# Nanobody mutations against a cyanobacterial FeoC domain protein

The target is a transcriptional regulator HTH-type FeoC domain-containing protein from Cyanophyceae.

Target sequence: MILTEIQNFLINYHRVSLAEMEQHFHMDGDALRQMLNKLIKKGRVRKLSKAEKCHSCTSCNPETLEFYEWIDRASH

Starting nanobody, numbered sequentially along the chain: QVQLAESGGGLVQPGGSLRLSCSASGGDFINYIMGWYRQAPGKQRELVASIPAGDDRRTNYADSVKGRFTISRDNVEKRVYLEMNNLKPEDTAVYYCNAKRPFSEYWGQGTQVTVSS

Folding the sequences together gives this model.
Amino acid sequence: MILTEIQNFLINYHRVSLAEMEQHFHMDGDALRQMLNKLIKKGRVRKLSKAEKCHSCTSCNPETLEFYEWIDRASH
Amino acid sequence: QVQLAESGGGLVQPGGSLRLSCSASGGDFINYIMGWYRQAPGKQRELVASIPAGDDRRTNYADSVKGRFTISRDNVEKRVYLEMNNLKPEDTAVYYCNAKRPFSEYWGQGTQVTVSS
Repeated sequence: MILTEIQNFLINYHRVSLAEMEQHFHMDGDALRQMLNKLIKKGRVRKLSKAEKCHSCTSCNPETLEFYEWIDRASH
Repeated sequence: QVQLAESGGGLVQPGGSLRLSCSASGGDFINYIMGWYRQAPGKQRELVASIPAGDDRRTNYADSVKGRFTISRDNVEKRVYLEMNNLKPEDTAVYYCNAKRPFSEYWGQGTQVTVSS
């Protein structure tokens, strides 16, 4: 139910921050991280490294640096 | 804040080709869904093509342009392209670059494409 909604959100936007998910779902970050970890274990989602999301960013806010990306297995 | 600038529009004959370019500045380009929209006179703006954030290349196209148009992005140069082949008079419109996140959306100024004999 909520895990499916989180998955669909990531499918639609491909890359989303934890803060964006907190705002959209009205959930705290720890609850979201637990659900995202389930998707990561299934190989459906990955957490971006700091370098991947801030490669060209010189003013990144550390509090918004947690990004998650949908893994599109159909394109491989 | 993201600023977008389109280029590459012009007059072309039916069956011809054009390549539109969109330059982005500001923000984290790689994290935006990029898209091309078009608006013909007296019509609503419509999605032409979109390409997801990141390095994945799952693209989406309007039915009217499938097989003729190709969207691509260059995350290093912060550019998005629309390659348009086999152009038809009904493709005549102002084409707009779009950058989208869940709570932010930005548009370019538009570039005119005219397909006429």

All structures and binding effects described here, however plausible, are computed rather than measured.

## 1. D56K and R101Y

The first candidate mutates binder Asp56 in CDR2 and Arg101 in CDR3. Their contacts are unknown, because the starting design cannot be placed reliably on the target. Under D56K and R101Y, predicted affinity goes down. The candidate's placement is also uncertain, leaving the decline unexplained.

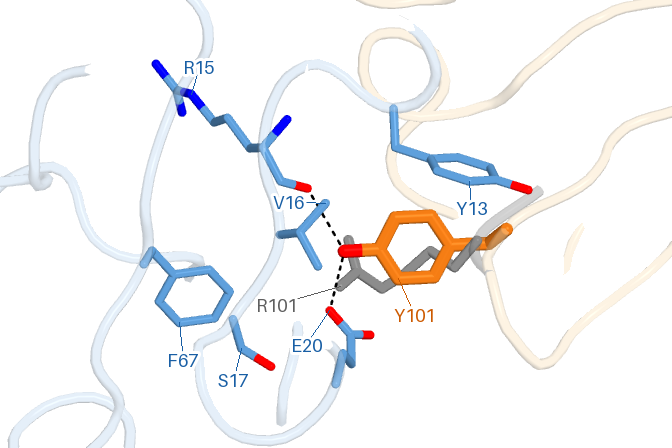
R101Y with target Tyr13, Arg15 and Glu20, showing the old side chain in gray, the new one in orange and target residues in blue. Dashes in these pictures mark polar contacts in a single prediction; the text follows the consensus of the predictions, so the two can differ.

## 2. G54E and P102L

Binder Gly54 (CDR2) and Pro102 (CDR3) likewise have no assignable partners. G54E with P102L appears to impair predicted binding. Both mutations remove residues with distinctive backbone preferences, but without a dependable pose any effect on loop shape is conjecture.

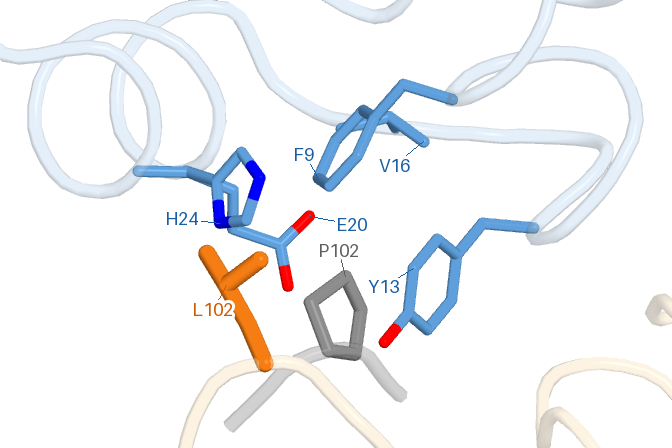
P102L with target Phe9, Tyr13 and Glu20.

## 3. D28Y and R101F

Aromatic residues replace binder Asp28 (CDR1) and Arg101, whose contacts are undefined. The predicted effect on binding, judged against the starting design, is a reduction. No trustworthy interface emerges to explain it.

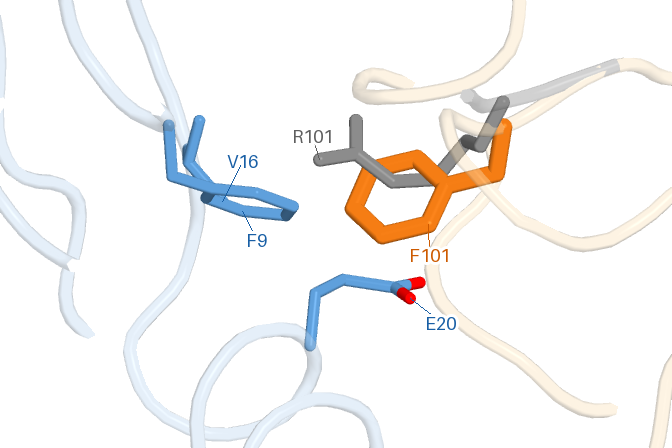
R101F with target Phe9, Val16 and Glu20, the old binder overlaid on the new pose.

## 4. R58Y

Binder Arg58 in CDR2, also without known partners, becomes tyrosine. The R58Y variant shows essentially unchanged predicted binding. Its placement remains unresolved, and the starting design is retained.

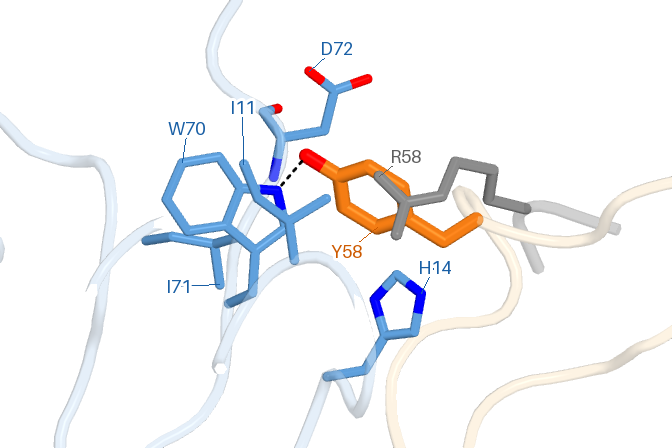
R58Y with target Ile11, Trp70 and Asp72.

## 5. P52T and D56T

Threonines replace binder Pro52 and Asp56, CDR2 residues with no established contacts. Under P52T and D56T, predicted affinity goes up sharply, making this the best design so far.

A well-defined pose now appears. Binder Thr52 rests against target Asn12, while Thr56 lies against target Ile11 and forms a backbone hydrogen bond to Asp72. Replacing proline may free the loop to fit, and removing aspartate may relieve repulsion from Asp72, but the contributions cannot be separated.

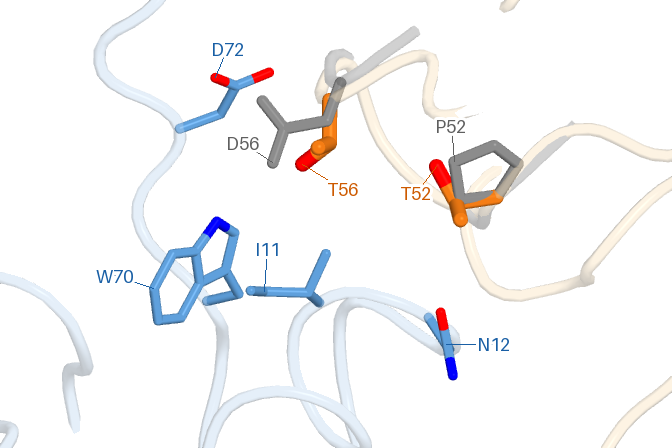
P52T and D56T with target Ile11, Asn12 and Asp72, the old binder overlaid on the new pose.

## 6. G54Y

Binder Gly54 in CDR2 only grazes target His14. G54Y appears to impair predicted binding severely. The tyrosine settles against His14, but binder Thr56 loses its backbone hydrogen bond to target Asp72. The loop probably needs glycine's small size or flexibility to hold that arrangement.

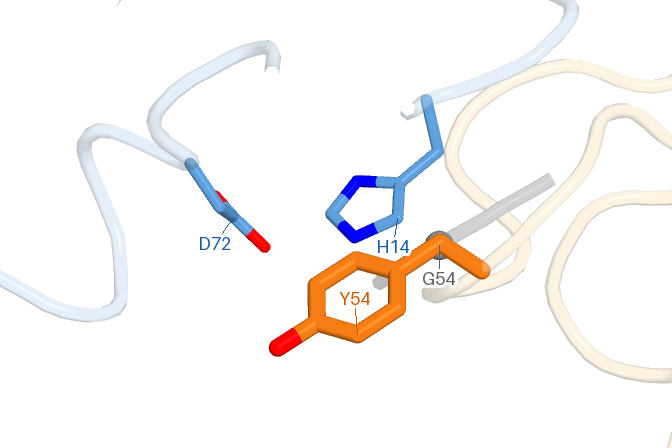
G54Y with target His14 and Asp72.

## 7. T56S and F103M

Binder Thr56 contacts target Ile11 and Asp72, while Phe103 in CDR3 covers the helical target residues Glu20, Gln23 and His24. The predicted effect of T56S and F103M, judged against the best design so far, is a reduction in binding.

Ser56 keeps the backbone bond to Asp72 but loses Ile11, and Met103 keeps Gln23 and His24 but loses Glu20. Either the missing methyl group or the missing ring could be responsible.

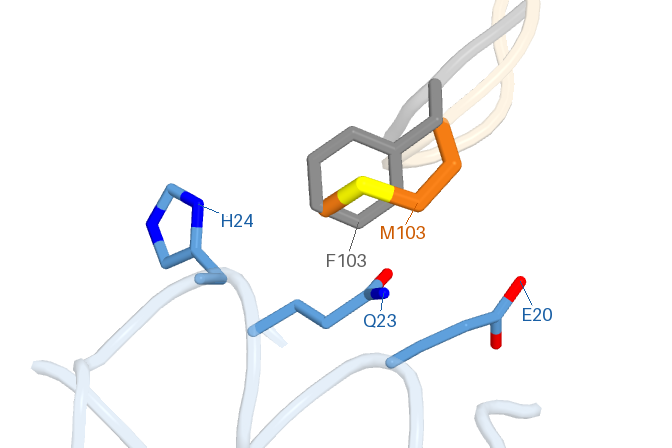
F103M with target Glu20, Gln23 and His24.

## 8. R58N

Binder Arg58 lies against target Ile11. The R58N variant shows about the same predicted binding and is not carried forward. The shorter asparagine hardly reaches Ile11, suggesting that this contact contributes little.

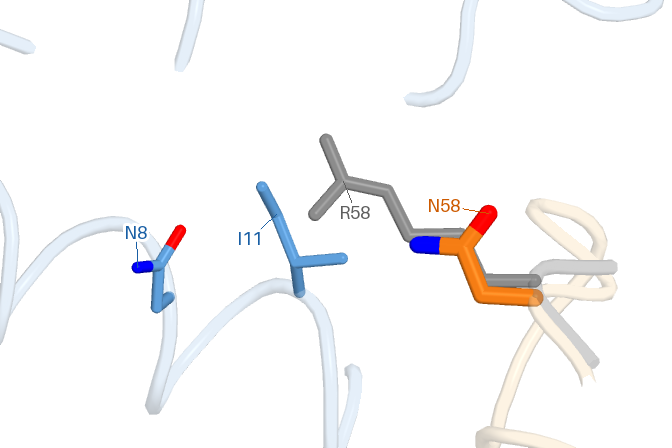
R58N with target Asn8 and Ile11.

## 9. T56K and R101K

Binder Thr56 engages target Ile11 and Asp72. Binder Arg101 hydrogen-bonds to the backbone of target Tyr13 and Arg15 and forms a salt bridge with Glu20. Under T56K and R101K, predicted affinity falls steeply.

The pose is no longer reliable. Lysine keeps arginine's charge but lacks the broad guanidinium group that can bridge several acceptors. That may explain the loss, although the long, charged Lys56 could also be responsible.

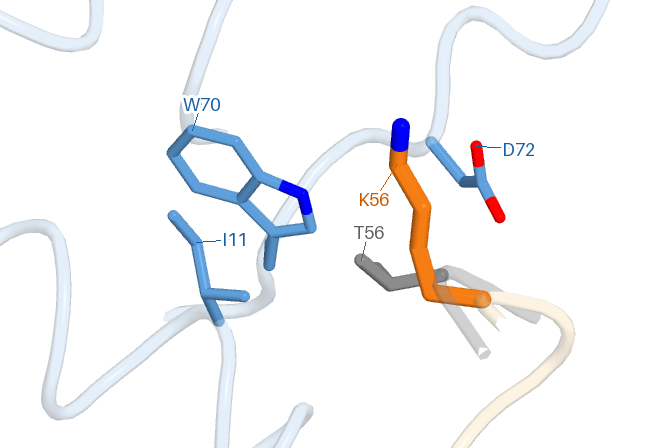
T56K with target Ile11, Trp70 and Asp72.

## 10. D28Y and T52S

Binder Asp28 has no persistent target contact, and Thr52 sits against target Asn12. D28Y with T52S appears to impair predicted binding greatly. Tyr28 finds no steady partner, Ser52 still meets Asn12, and binder Arg58 gains a hydrogen bond to target Asn8. These contacts do not explain the decline.

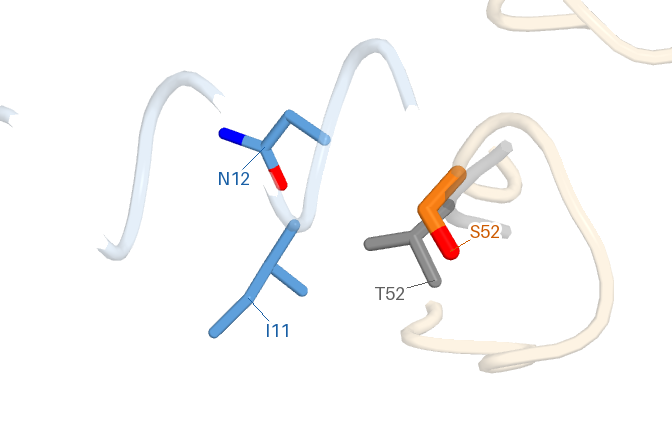
T52S with target Ile11 and Asn12.

## 11. N31D

Binder Asn31 in CDR1 hydrogen-bonds to target His14. The predicted effect of N31D on binding, judged against the best design so far, is a reduction.

Asp31 forms salt bridges with target Arg15 and Lys53, and the pose shifts. Binder Thr52 and Thr56 now engage His14, while binder Ile33, Thr52 and Ala53 all lose contact with target Asn12. The new charge pairing seems to draw the nanobody away from a more valuable fit around Asn12.

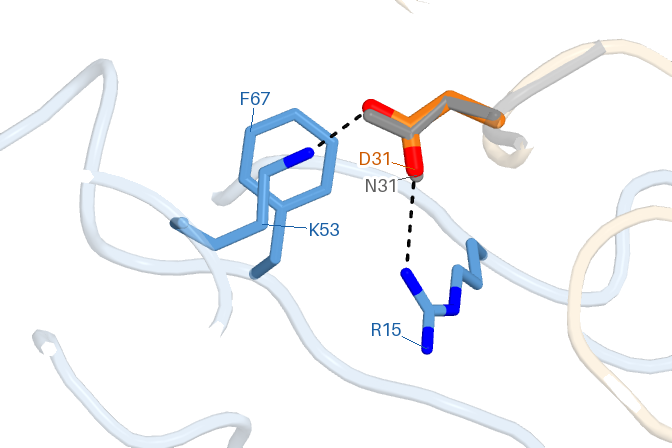
N31D with target Arg15 and Lys53, the old binder overlaid on the new pose.

## 12. N31Q and K100Y

Binder Asn31 bonds to target His14, and Lys100 in CDR3 brushes target Tyr13. The N31Q and K100Y variant shows much poorer predicted binding. With no credible pose remaining, the loss cannot be traced to either the longer amide or the new ring.

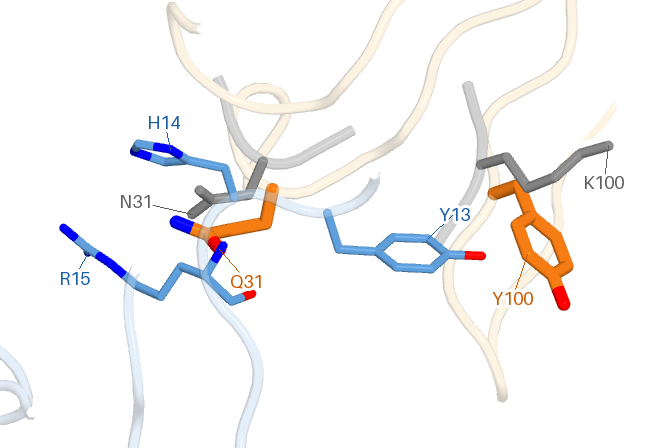
N31Q and K100Y with target Tyr13, His14 and Arg15.

## 13. I33T

Binder Ile33 in CDR1 nestles against target Asn12 and Tyr13. Under I33T, predicted affinity goes down markedly, and the placement becomes uncertain. Threonine preserves the branching but is smaller and more polar, so this site probably needs isoleucine's hydrophobic bulk.

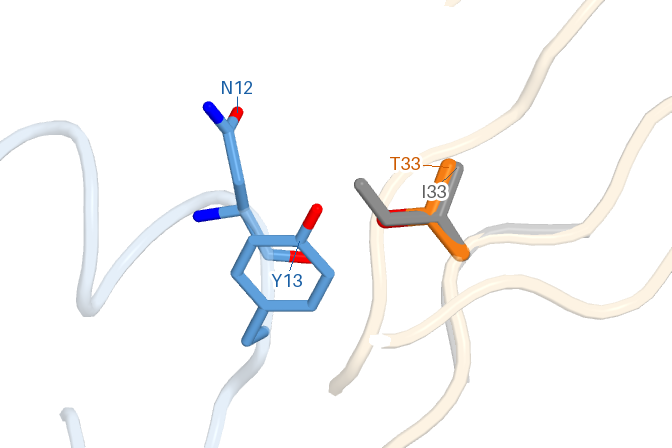
I33T with target Asn12 and Tyr13, the variant overlaid on the earlier design's pose.

## 14. N31Y

Tyrosine replaces binder Asn31, the hydrogen-bond partner of target His14. N31Y appears to improve predicted binding, and the candidate becomes the best design so far.

Tyr31 lies against target His14 and Arg15 and hydrogen-bonds to Arg15, while binder Arg101 gains close contact with target Tyr13. A broad, neutral ring seems to suit these flat side chains, engaging Arg15 without the displacement seen with aspartate.

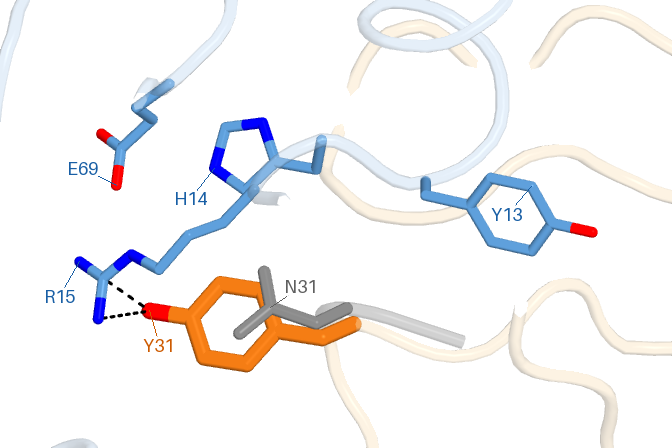
N31Y with target Tyr13, His14 and Arg15.

## 15. D55Y

Binder Asp55 in CDR2 makes glancing contact with target Asp72. The predicted effect of D55Y on binding, judged against the best design so far, is an improvement, and the mutation is kept.

Tyr55 only skims target His14 and Asp72, so new contacts hardly explain the gain. Removing a negative charge beside Asp72 is a plausible reason.

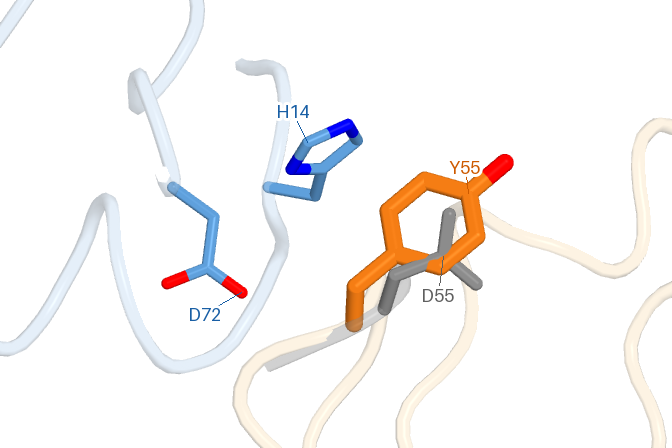
D55Y with target His14 and Asp72.

## 16. K100F

Binder Lys100 lightly contacts target Tyr13. The K100F variant shows far poorer predicted binding. Phe100 presses against Tyr13, but binder Phe103 loses target His24. A ring here may disturb the seating of CDR3, which would also fit the earlier candidate containing K100Y.

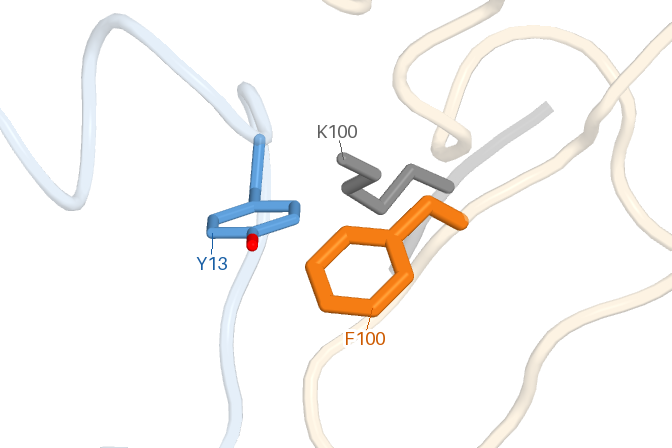
K100F with target Tyr13.

## 17. T52I and Y55F

Binder Thr52 rests on target Asn12, and Tyr55 sits at the edge of target His14 and Asp72. Under T52I and Y55F, predicted affinity holds roughly steady, and neither mutation is kept.

Ile52 reaches target Ile11 as well as Asn12, and Phe55 lies more fully against His14. Binder Thr56 and Arg58, however, lose their hold on Ile11, so gains and losses may cancel.

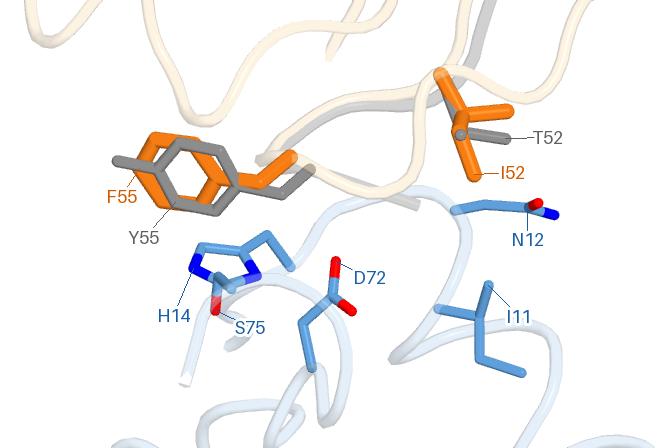
T52I and Y55F with target Ile11, Asn12, His14 and Asp72.

## 18. R58L

In the best design so far, binder Arg58 hydrogen-bonds to target Asn8 and leans on Ile11. R58L appears to have little effect on predicted binding and is not adopted. Leucine loses the hydrogen bond and scarcely meets Ile11. As with asparagine, the result suggests that these contacts are dispensable.

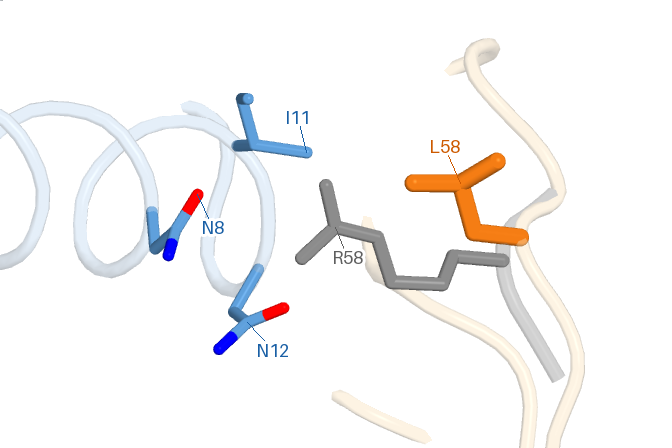
R58L with target Asn8, Ile11 and Asn12.

## 19. R101T and P102I

Binder Arg101 bonds to the backbone of target Tyr13 and Arg15, lies against Tyr13 and pairs with Glu20. Binder Pro102 fits among target Phe9, Tyr13 and Glu20. The predicted effect of R101T and P102I, judged against the best design so far, is a large reduction in binding.

No dependable pose survives. Threonine cannot reproduce arginine's reach or charge, and isoleucine lacks proline's backbone constraint, so either mutation could unseat CDR3.

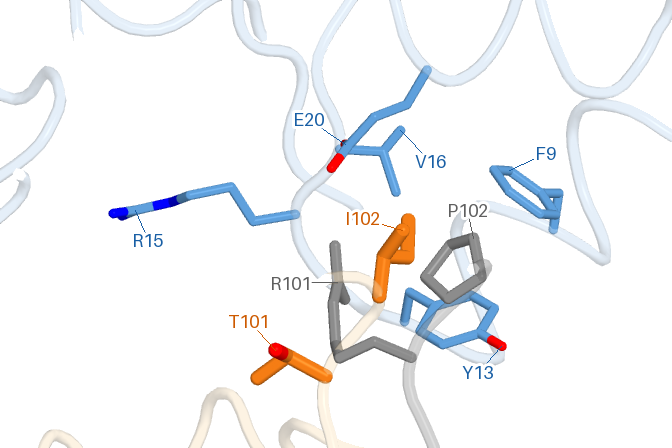
R101T and P102I with target Phe9, Tyr13, Arg15 and Glu20.

## Final design and target preferences

The best design overall comes from candidate 15 and carries N31Y, P52T, D55Y and D56T. It has a confidently modelled interface and far better predicted binding than the start.

Final sequence: QVQLAESGGGLVQPGGSLRLSCSASGGDFIYYIMGWYRQAPGKQRELVASITAGYTRRTNYADSVKGRFTISRDNVEKRVYLEMNNLKPEDTAVYYCNAKRPFSEYWGQGTQVTVSS

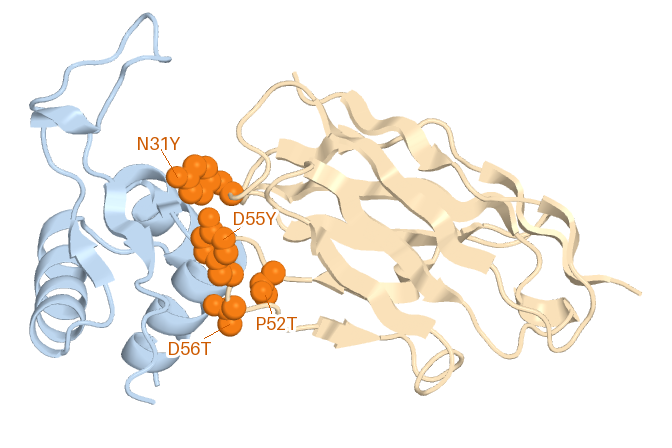
The whole final complex, with the target in pale blue, the binder in pale orange and side chains that differ from the start as orange spheres.

The predictions favor a close fit along target Ile11 to Arg15. Hydrophobic binder Ile33 covers Asn12 and Tyr13, while Ile30 and the aromatic Tyr31 meet His14, with Tyr31 also bonding to Arg15. In CDR2, they favor threonines at 52 and 56, glycine at 54 and a neutral aromatic at 55. This arrangement preserves backbone hydrogen bonds from binder Ala53 to target Asn12 and from Thr56 to Asp72. Position 58 tolerates varied side chains.

In CDR3, the predictions favor keeping Arg101 for the target backbone and Glu20, compact Pro102 beside target Phe9 and Tyr13, and aromatic Phe103 against Glu20, Gln23 and His24. These residues were only changed in paired mutations, so their individual importance is inferred.

The predictions disfavor a bulky ring at binder position 54 or 100, a small polar residue at 33, and an acid at 31 or 55. Added contacts tend not to help when they displace existing ones at target Asn12, His24 or Asp72.